Antibody side chains at the loops of a Nocardia pentapeptide repeat protein

The surface this antibody Fv covers is a patch of loops on a pentapeptide repeat-containing protein from Nocardia abscessus. It mixes acidic side chains, threonines and arginines with a leucine and some aromatic rings. The structures here are computed, and every effect on binding is a prediction drawn from them rather than a measurement.

Target sequence: DVMLSHADFTRANLTTVNLTRAFIPHANLTDADLTGANLTETYLGAANLTGAKLIGADLTGADLRAANLTRTDLTRITYDLTTQWPDGFTPP

Starting design: VH: EVQLVESGGGLVQPKGSLKLSCATSGFTFSDYYMHWVRQAPGKDLEWVARIGNGKNDYATYYAASVKDRITISRDDSQSMLYLEMNSLRSEDTAMYYCVREPRIEHGEVEEFWGQGTTLTVSS VL: EIQMTQTTSSLSASLGDRVTISCRASQDINKNLNWYQQQPDGAVKLLIYYADKLQSGVPSRFSGSGSGTDYSLTITNLEQEDIATYFCQQPNVRSFTFGGGTKLEIK

Numbering runs sequentially along each chain, without an antibody numbering scheme. Binder residues are marked heavy or light, and all others belong to the target. Each mutant is built on and compared with the working design, the best so far.

Problem. Heavy Tyr33 rests on Thr60, heavy Arg50 forms salt bridges with Glu41 and Asp80, and heavy Ile104 lies against Tyr79 and Asp80. Statement: heavy p.Tyr33Gln + heavy p.Arg50Lys + heavy p.Ile104Asp would impair recognition. True?

Solution. True; predicted recognition is severely impaired, and no reliable complex emerges. An aspartate near Asp80 could be repelled, but any of the changes may be responsible.

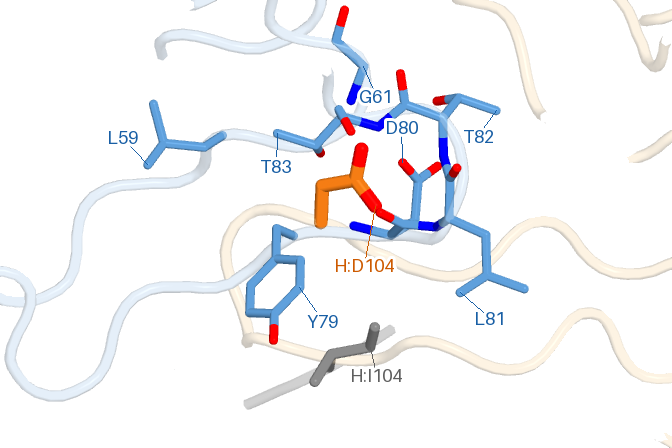
Heavy p.Ile104Asp laid onto the earlier design's pose near Tyr79, Asp80 and Leu81, with the old side chain gray, the new one orange and target residues blue. The close-ups each come from a single predicted structure, whose polar contacts are dashed; the text counts only contacts that most of the models share.

Problem. Heavy Glu101 in CDR-H3 sits near Asp80, and light Asn32 in CDR-L1 hydrogen-bonds to Gln84. Before I order heavy p.Glu101Gln + light p.Asn32Met, tell me: does it hurt binding?

Solution. No, it is predicted to help, and this becomes the working design. Heavy Gln101 hydrogen-bonds to Asp80, and light Met32 spreads over Thr82, Thr83 and Gln84, although heavy Arg50 loses its bridge to Asp80. Relief of charge repulsion and broader packing may both contribute.

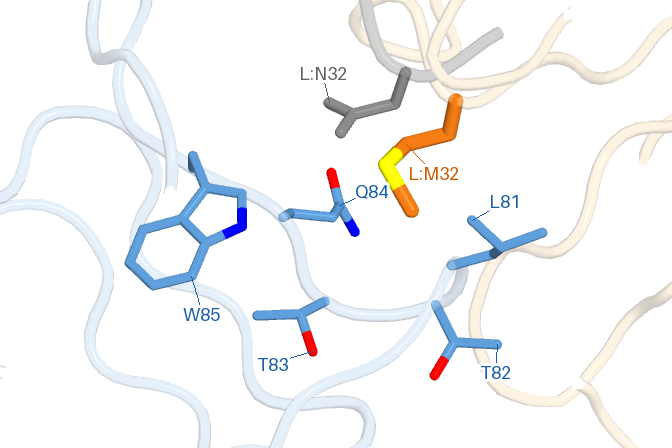
Light p.Asn32Met beside Thr82, Thr83 and Gln84.

Problem. Heavy Tyr33 touches Thr60, heavy Lys55 in CDR-H2 pairs with Asp58, and light Met32 covers Thr82 through Gln84. How does heavy p.Tyr33Ser + heavy p.Lys55Ser + light p.Met32Tyr change affinity?

Solution. It probably lowers it sharply; the model finds no convincing pose. The serines may be too short to replace the old contacts, and a rigid ring may fit worse than flexible methionine.

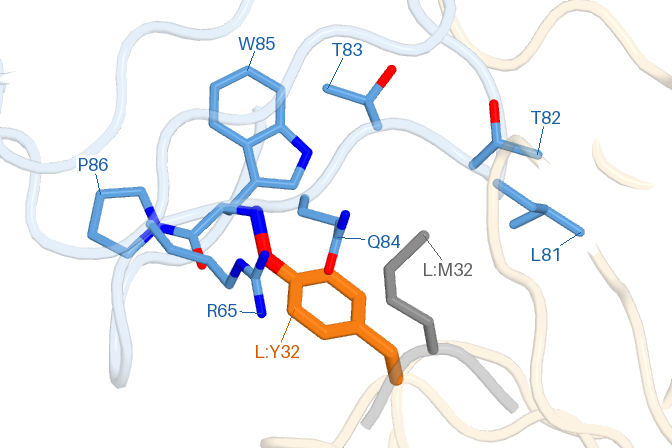
Light p.Met32Tyr near Thr82, Gln84 and Trp85.

Problem. Heavy Ile104 lies along Tyr79, Asp80 and Leu81, heavy Glu108 has no lasting contact, and light Phe96 grazes Thr82. Does heavy p.Ile104Val + heavy p.Glu108Lys + light p.Phe96Trp hold the target more tightly?

Solution. Seemingly yes, by prediction, and all three changes enter the working design. Heavy Val104 makes a backbone hydrogen bond with Tyr79, and heavy Gln101 now also bonds to Thr82. Heavy Lys108 remains out of contact, and light Trp96 only brushes Thr82. CDR-H3 may seat better, or added positive charge may suit this acidic target.

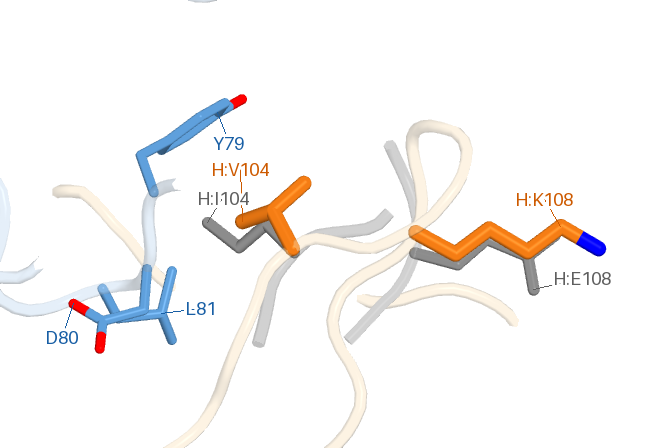
Heavy p.Ile104Val + heavy p.Glu108Lys, with Tyr79, Asp80 and Leu81.

Problem. Heavy Asn56 hydrogen-bonds to Glu41 and, through its backbone, to Arg21. Light Tyr49, in the framework, touches Leu81. Statement: heavy p.Asn56Pro + light p.Tyr49Val would impair recognition. True?

Solution. True; the predicted loss is large. Light Val49 still reaches Leu81, but heavy Pro56 merely rests on Thr20, and heavy Lys55 loses its bridge to Asp58. Proline has no hydrogen-bond donor and constrains the backbone, so it may unsettle CDR-H2.

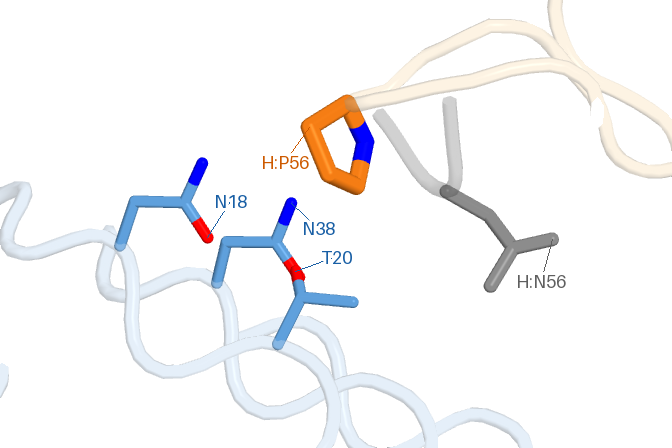
Heavy p.Asn56Pro near Thr20 and Asn38, with the old binder laid onto the new pose.

Problem. Heavy Asn56 bonds to Arg21 and Glu41, and light Met32 covers Thr82 through Gln84. Light Tyr50 in CDR-L2 rests on Leu81 and Trp85, bonding to Trp85 and the backbone of Asp80 and Thr83. Would ordering heavy p.Asn56Asp + light p.Met32Phe + light p.Tyr50Val hurt binding?

Solution. Yes, predicted binding suffers badly, with no dependable pose. Aspartate could repel Glu41, while valine has neither tyrosine's reach nor its hydroxyl.

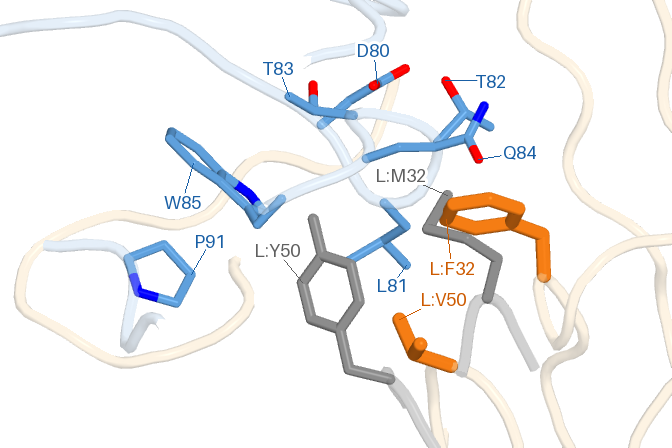
Light p.Met32Phe + light p.Tyr50Val near Leu81, Thr83 and Trp85.

Problem. Light Asn30 touches Arg65, light Tyr50 bonds to Asp80, Thr83 and Trp85, and light Arg94 in CDR-L3 pairs with Glu41. How does light p.Asn30Gly + light p.Tyr50Phe + light p.Arg94Pro change affinity?

Solution. The model lowers it steeply. Light Phe50 sits against Tyr79 and Leu81 without hydrogen bonds, while light Gly30 and light Pro94 lose touch with the target. The missing hydroxyl and salt bridge are both plausible causes.

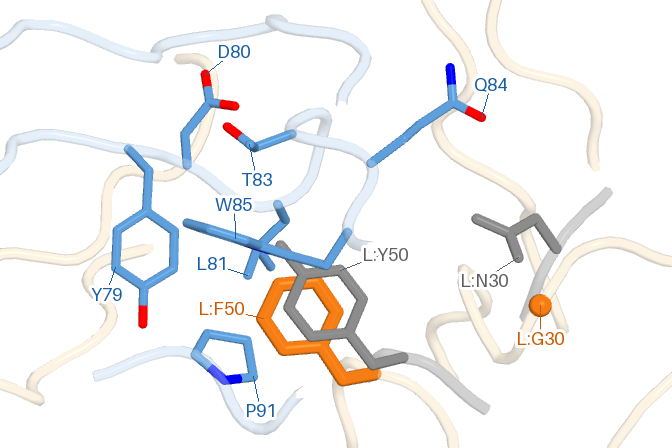
Light p.Tyr50Phe + light p.Asn30Gly, with Tyr79, Leu81 and Trp85.

Problem. Light Met32 spans Thr82 through Gln84, and light Trp96 skims Thr82. Does light p.Met32Ala + light p.Trp96Tyr hold on more tightly?

Solution. Seemingly not; its predicted grip loosens greatly. Light Tyr96 settles against Thr82, but light Ala32 reaches nothing, and the hydrogen bonds from heavy Gln101 to Thr82 and heavy Pro102 to Leu81 disappear. Alanine probably leaves a gap over this loop.

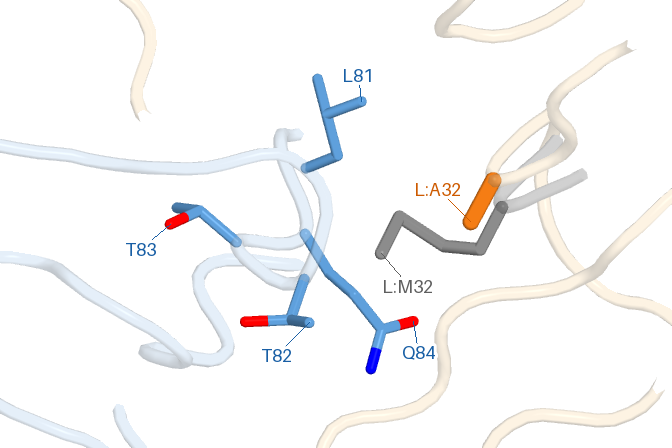
Light p.Met32Ala opposite Thr82, Thr83 and Gln84.

Problem. Heavy Tyr33 bonds to Glu41 and rests on Thr60, heavy Val104 lines Tyr79 and Asp80, and light Arg94 pairs with Glu41. Statement: heavy p.Tyr33His + heavy p.Val104Arg + light p.Arg94Ala would impair recognition. True?

Solution. True, and heavily so in the prediction. Heavy Arg104 keeps the backbone bond and adds hydrogen bonds to Tyr79 and Pro92. However, heavy His33 scarcely reaches Glu41, and light Ala94 makes no steady contact. Losses at Glu41 may outweigh the new bonds.

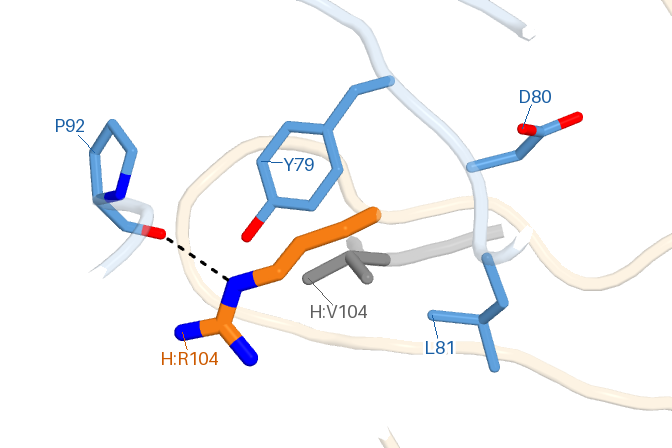
Heavy p.Val104Arg with Tyr79, Asp80 and Pro92.

Problem. Heavy Tyr33 bonds to Glu41, heavy Gln101 bonds to Asp80 and Thr82, and light Asn92 grazes Gln84. Before heavy p.Tyr33Glu + heavy p.Gln101Arg + light p.Asn92His goes on the order sheet, does it hurt binding?

Solution. Yes, a large drop is predicted. Heavy Arg101 bridges Glu41 and Asp80, but heavy Glu33 brings its own negative charge close to Glu41, and light His92 just brushes Thr82. Repulsion or crowding may cancel the benefit of the salt bridges.

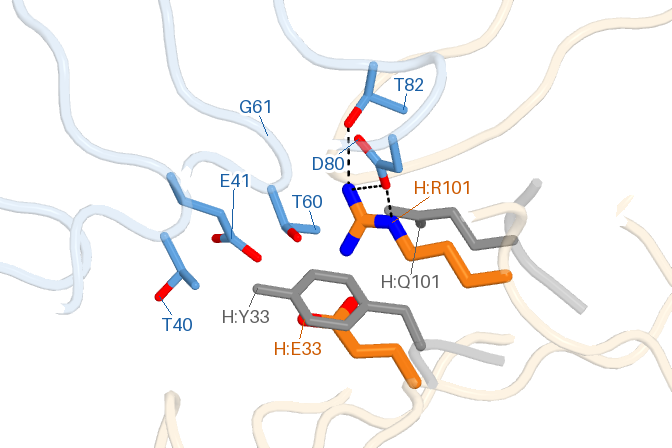
Heavy p.Gln101Arg + heavy p.Tyr33Glu near Glu41, Thr60 and Asp80.

Problem. Light Asn30 meets Arg65, light Tyr50 bonds to the loop from Asp80 to Trp85, and light Arg94 pairs with Glu41. How does light p.Asn30Lys + light p.Tyr50Phe + light p.Arg94Gln change affinity?

Solution. Computed affinity falls a long way. Light Phe50 covers Tyr79, Leu81 and Trp85, but neither light Lys30 nor light Gln94 finds a partner. Ring packing apparently cannot make up for the lost polar contacts, and lysine may also be unwelcome near Arg65.

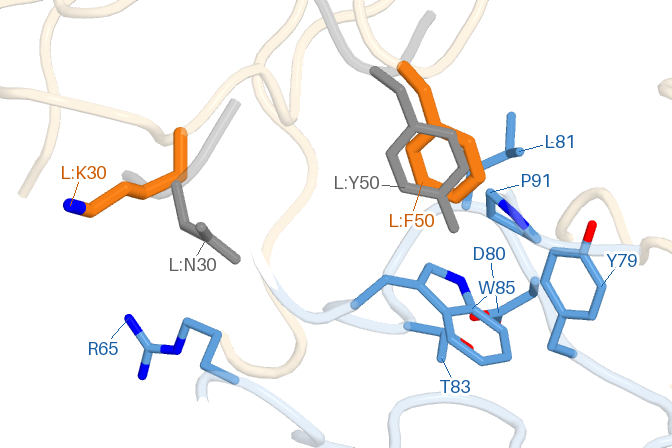
Light p.Tyr50Phe + light p.Asn30Lys, with Arg65, Leu81 and Trp85.

Problem. Heavy Tyr33 and light Arg94 both engage Glu41, and the tyrosine also covers Thr60. Does heavy p.Tyr33Gly + light p.Arg94Leu grip more tightly?

Solution. Seemingly not; the modelled grip is much looser. Neither new residue holds a contact. Heavy Tyr61 picks up a hydrogen bond to Glu41, which seems too little to replace the two partners removed.

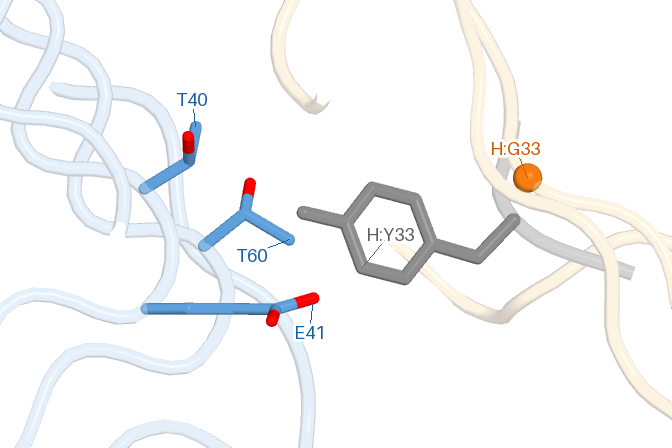
Heavy p.Tyr33Gly opposite Thr40, Glu41 and Thr60.

Problem. Heavy Pro102 rests on Leu81 and shares a backbone hydrogen bond with it. Light Asn30 touches Arg65, and light Pro91 skims Leu81 and Thr82. Statement: heavy p.Pro102Leu + light p.Asn30Tyr + light p.Pro91Asp would impair recognition. True?

Solution. True; predicted recognition falls drastically, and no credible pose remains. Replacing the prolines may reshape both CDR3 loops, and aspartate is a poor chemical match for Leu81.

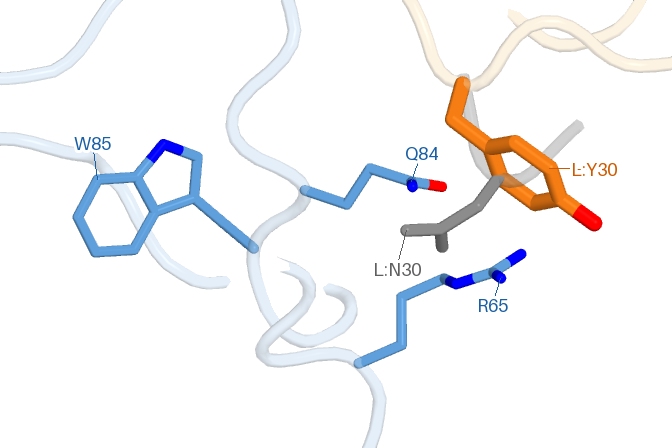
Light p.Asn30Tyr near Arg65, Gln84 and Trp85.

Problem. Heavy Tyr33 bonds to Glu41 and covers Thr60, while heavy Val109 touches Leu81. Before I order heavy p.Tyr33Lys + heavy p.Val109Ile, does it hurt binding?

Solution. No, it is predicted to be essentially neutral, and the working design stays. Heavy Lys33 forms a salt bridge with Glu41 and hydrogen-bonds to Thr40 and Thr60, while heavy Ile109 still meets Leu81. These new bonds may offset the loss of the ring and of heavy Gln101's contact with Thr82.

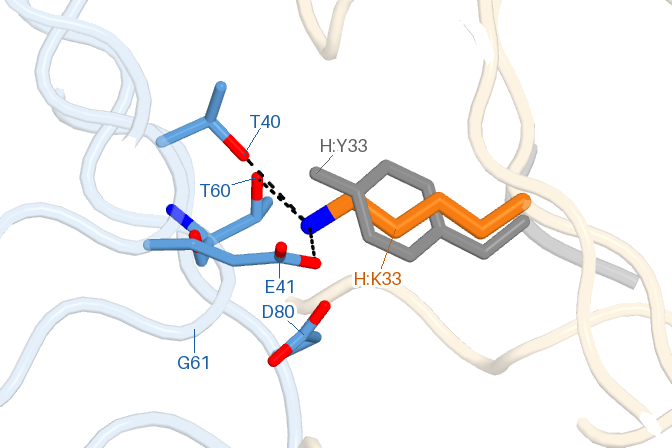
Heavy p.Tyr33Lys with Thr40, Glu41 and Thr60.

Problem. Heavy Gln101 bonds to Asp80 and Thr82, light Tyr49 touches Leu81, and light Val93 nestles against Glu41, Gly61 and Thr82. How does heavy p.Gln101Arg + light p.Tyr49Asn + light p.Val93Leu change affinity?

Solution. It is expected to drop sharply, and the model cannot place the binder reliably. Two larger side chains may crowd the area around Thr82, while asparagine offers Leu81 little hydrophobic surface.

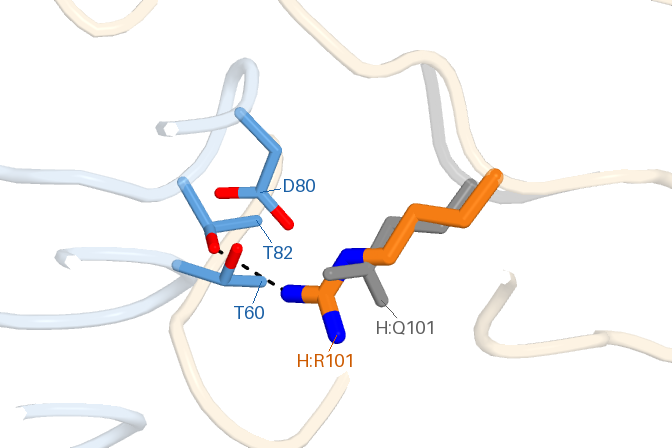
Heavy p.Gln101Arg near Thr60, Asp80 and Thr82.

Problem. Heavy Tyr33 lies on Glu41 and Thr60 and hydrogen-bonds to the former. Light Lys53 grazes Pro91. Does heavy p.Tyr33Phe + light p.Lys53Asn hold on more tightly?

Solution. Seemingly not; its predicted grip loosens, though less drastically than in most earlier mutants. Heavy Phe33 keeps the packing without the hydrogen bond, and light Asn53 is out of contact. The hydroxyl probably matters, although the lost lysine could contribute.

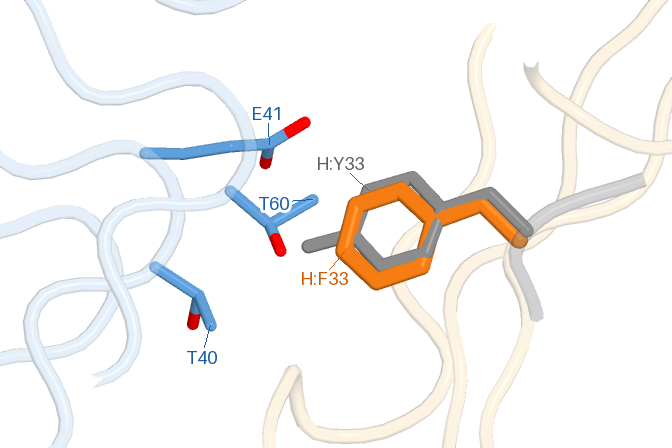
Heavy p.Tyr33Phe beside Thr40, Glu41 and Thr60.

Problem. Heavy Pro102 bonds to the Leu81 backbone, light Tyr50 rests on Leu81 and Trp85, and light Arg94 pairs with Glu41. Statement: heavy p.Pro102Arg + light p.Tyr50Ile + light p.Arg94Tyr would impair recognition. True?

Solution. True; the predicted damage is severe, leaving no trustworthy complex. Each change alters a residue that makes a polar contact, so the blame cannot be assigned to one.

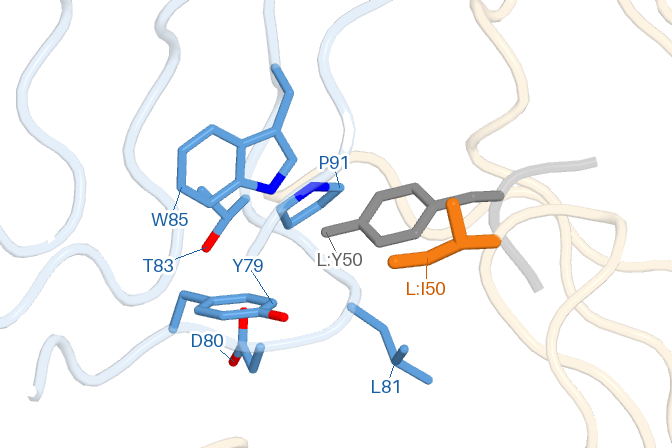
Light p.Tyr50Ile near Asp80, Leu81 and Trp85.

Problem. Heavy Gln101 bonds to Asp80 and Thr82, light Ile29 has no steady contact, and light Met32 covers Thr82 through Gln84. Would ordering heavy p.Gln101Glu + light p.Ile29Val + light p.Met32Gln hurt binding?

Solution. Yes, predicted binding suffers. Heavy Glu101 again places negative charge beside Asp80. Light Gln32 bonds to the backbone of Leu81 and Thr83 but covers less of the loop, and light Val29 stays out of contact. Renewed repulsion is a plausible cause, though it is not tested alone.

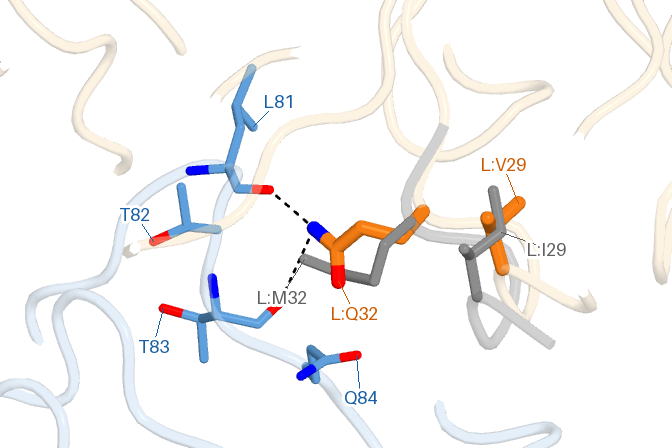
Light p.Met32Gln + light p.Ile29Val, with Leu81, Thr82 and Thr83.

The best design overall carries heavy p.Glu101Gln + heavy p.Ile104Val + heavy p.Glu108Lys + light p.Asn32Met + light p.Phe96Trp. It is predicted to bind far better than the start, with moderate confidence in its modelled interface.

Final design: VH: EVQLVESGGGLVQPKGSLKLSCATSGFTFSDYYMHWVRQAPGKDLEWVARIGNGKNDYATYYAASVKDRITISRDDSQSMLYLEMNSLRSEDTAMYYCVRQPRVEHGKVEEFWGQGTTLTVSS VL: EIQMTQTTSSLSASLGDRVTISCRASQDINKMLNWYQQQPDGAVKLLIYYADKLQSGVPSRFSGSGSGTDYSLTITNLEQEDIATYFCQQPNVRSWTFGGGTKLEIK

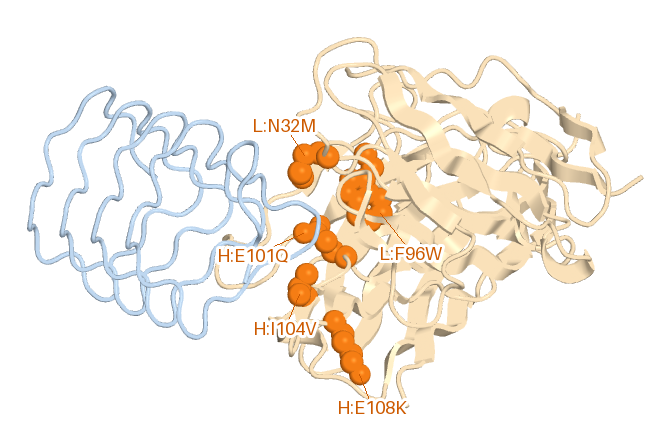
The whole final complex, with the target pale blue, the binder pale orange and side chains that differ from the start as orange spheres.

Because the changes come in groups, what this target wants is inferred from patterns across mutants. Around Glu41, the predictions favor hydrogen-bond donors and positive charge: heavy Arg50, heavy Asn56, light Arg94, and tyrosine at heavy 33, where lysine appears tolerated. Heavy Lys55 and heavy Asp57 complement Asp58 and Arg21.

Along Thr78 through Trp85, they favor neutral glutamine at heavy 101, backbone pairing by heavy Pro102 and heavy Val104, and flexible methionine at light 32. They also favor hydrophobic cover for Leu81 and a ring with a hydroxyl at light 50.

The predictions argue against acidic side chains beside Glu41 or Asp80, small residues at heavy 33 or light 32, proline at heavy 56, and giving up light Tyr50 or light Arg94 for contacts elsewhere.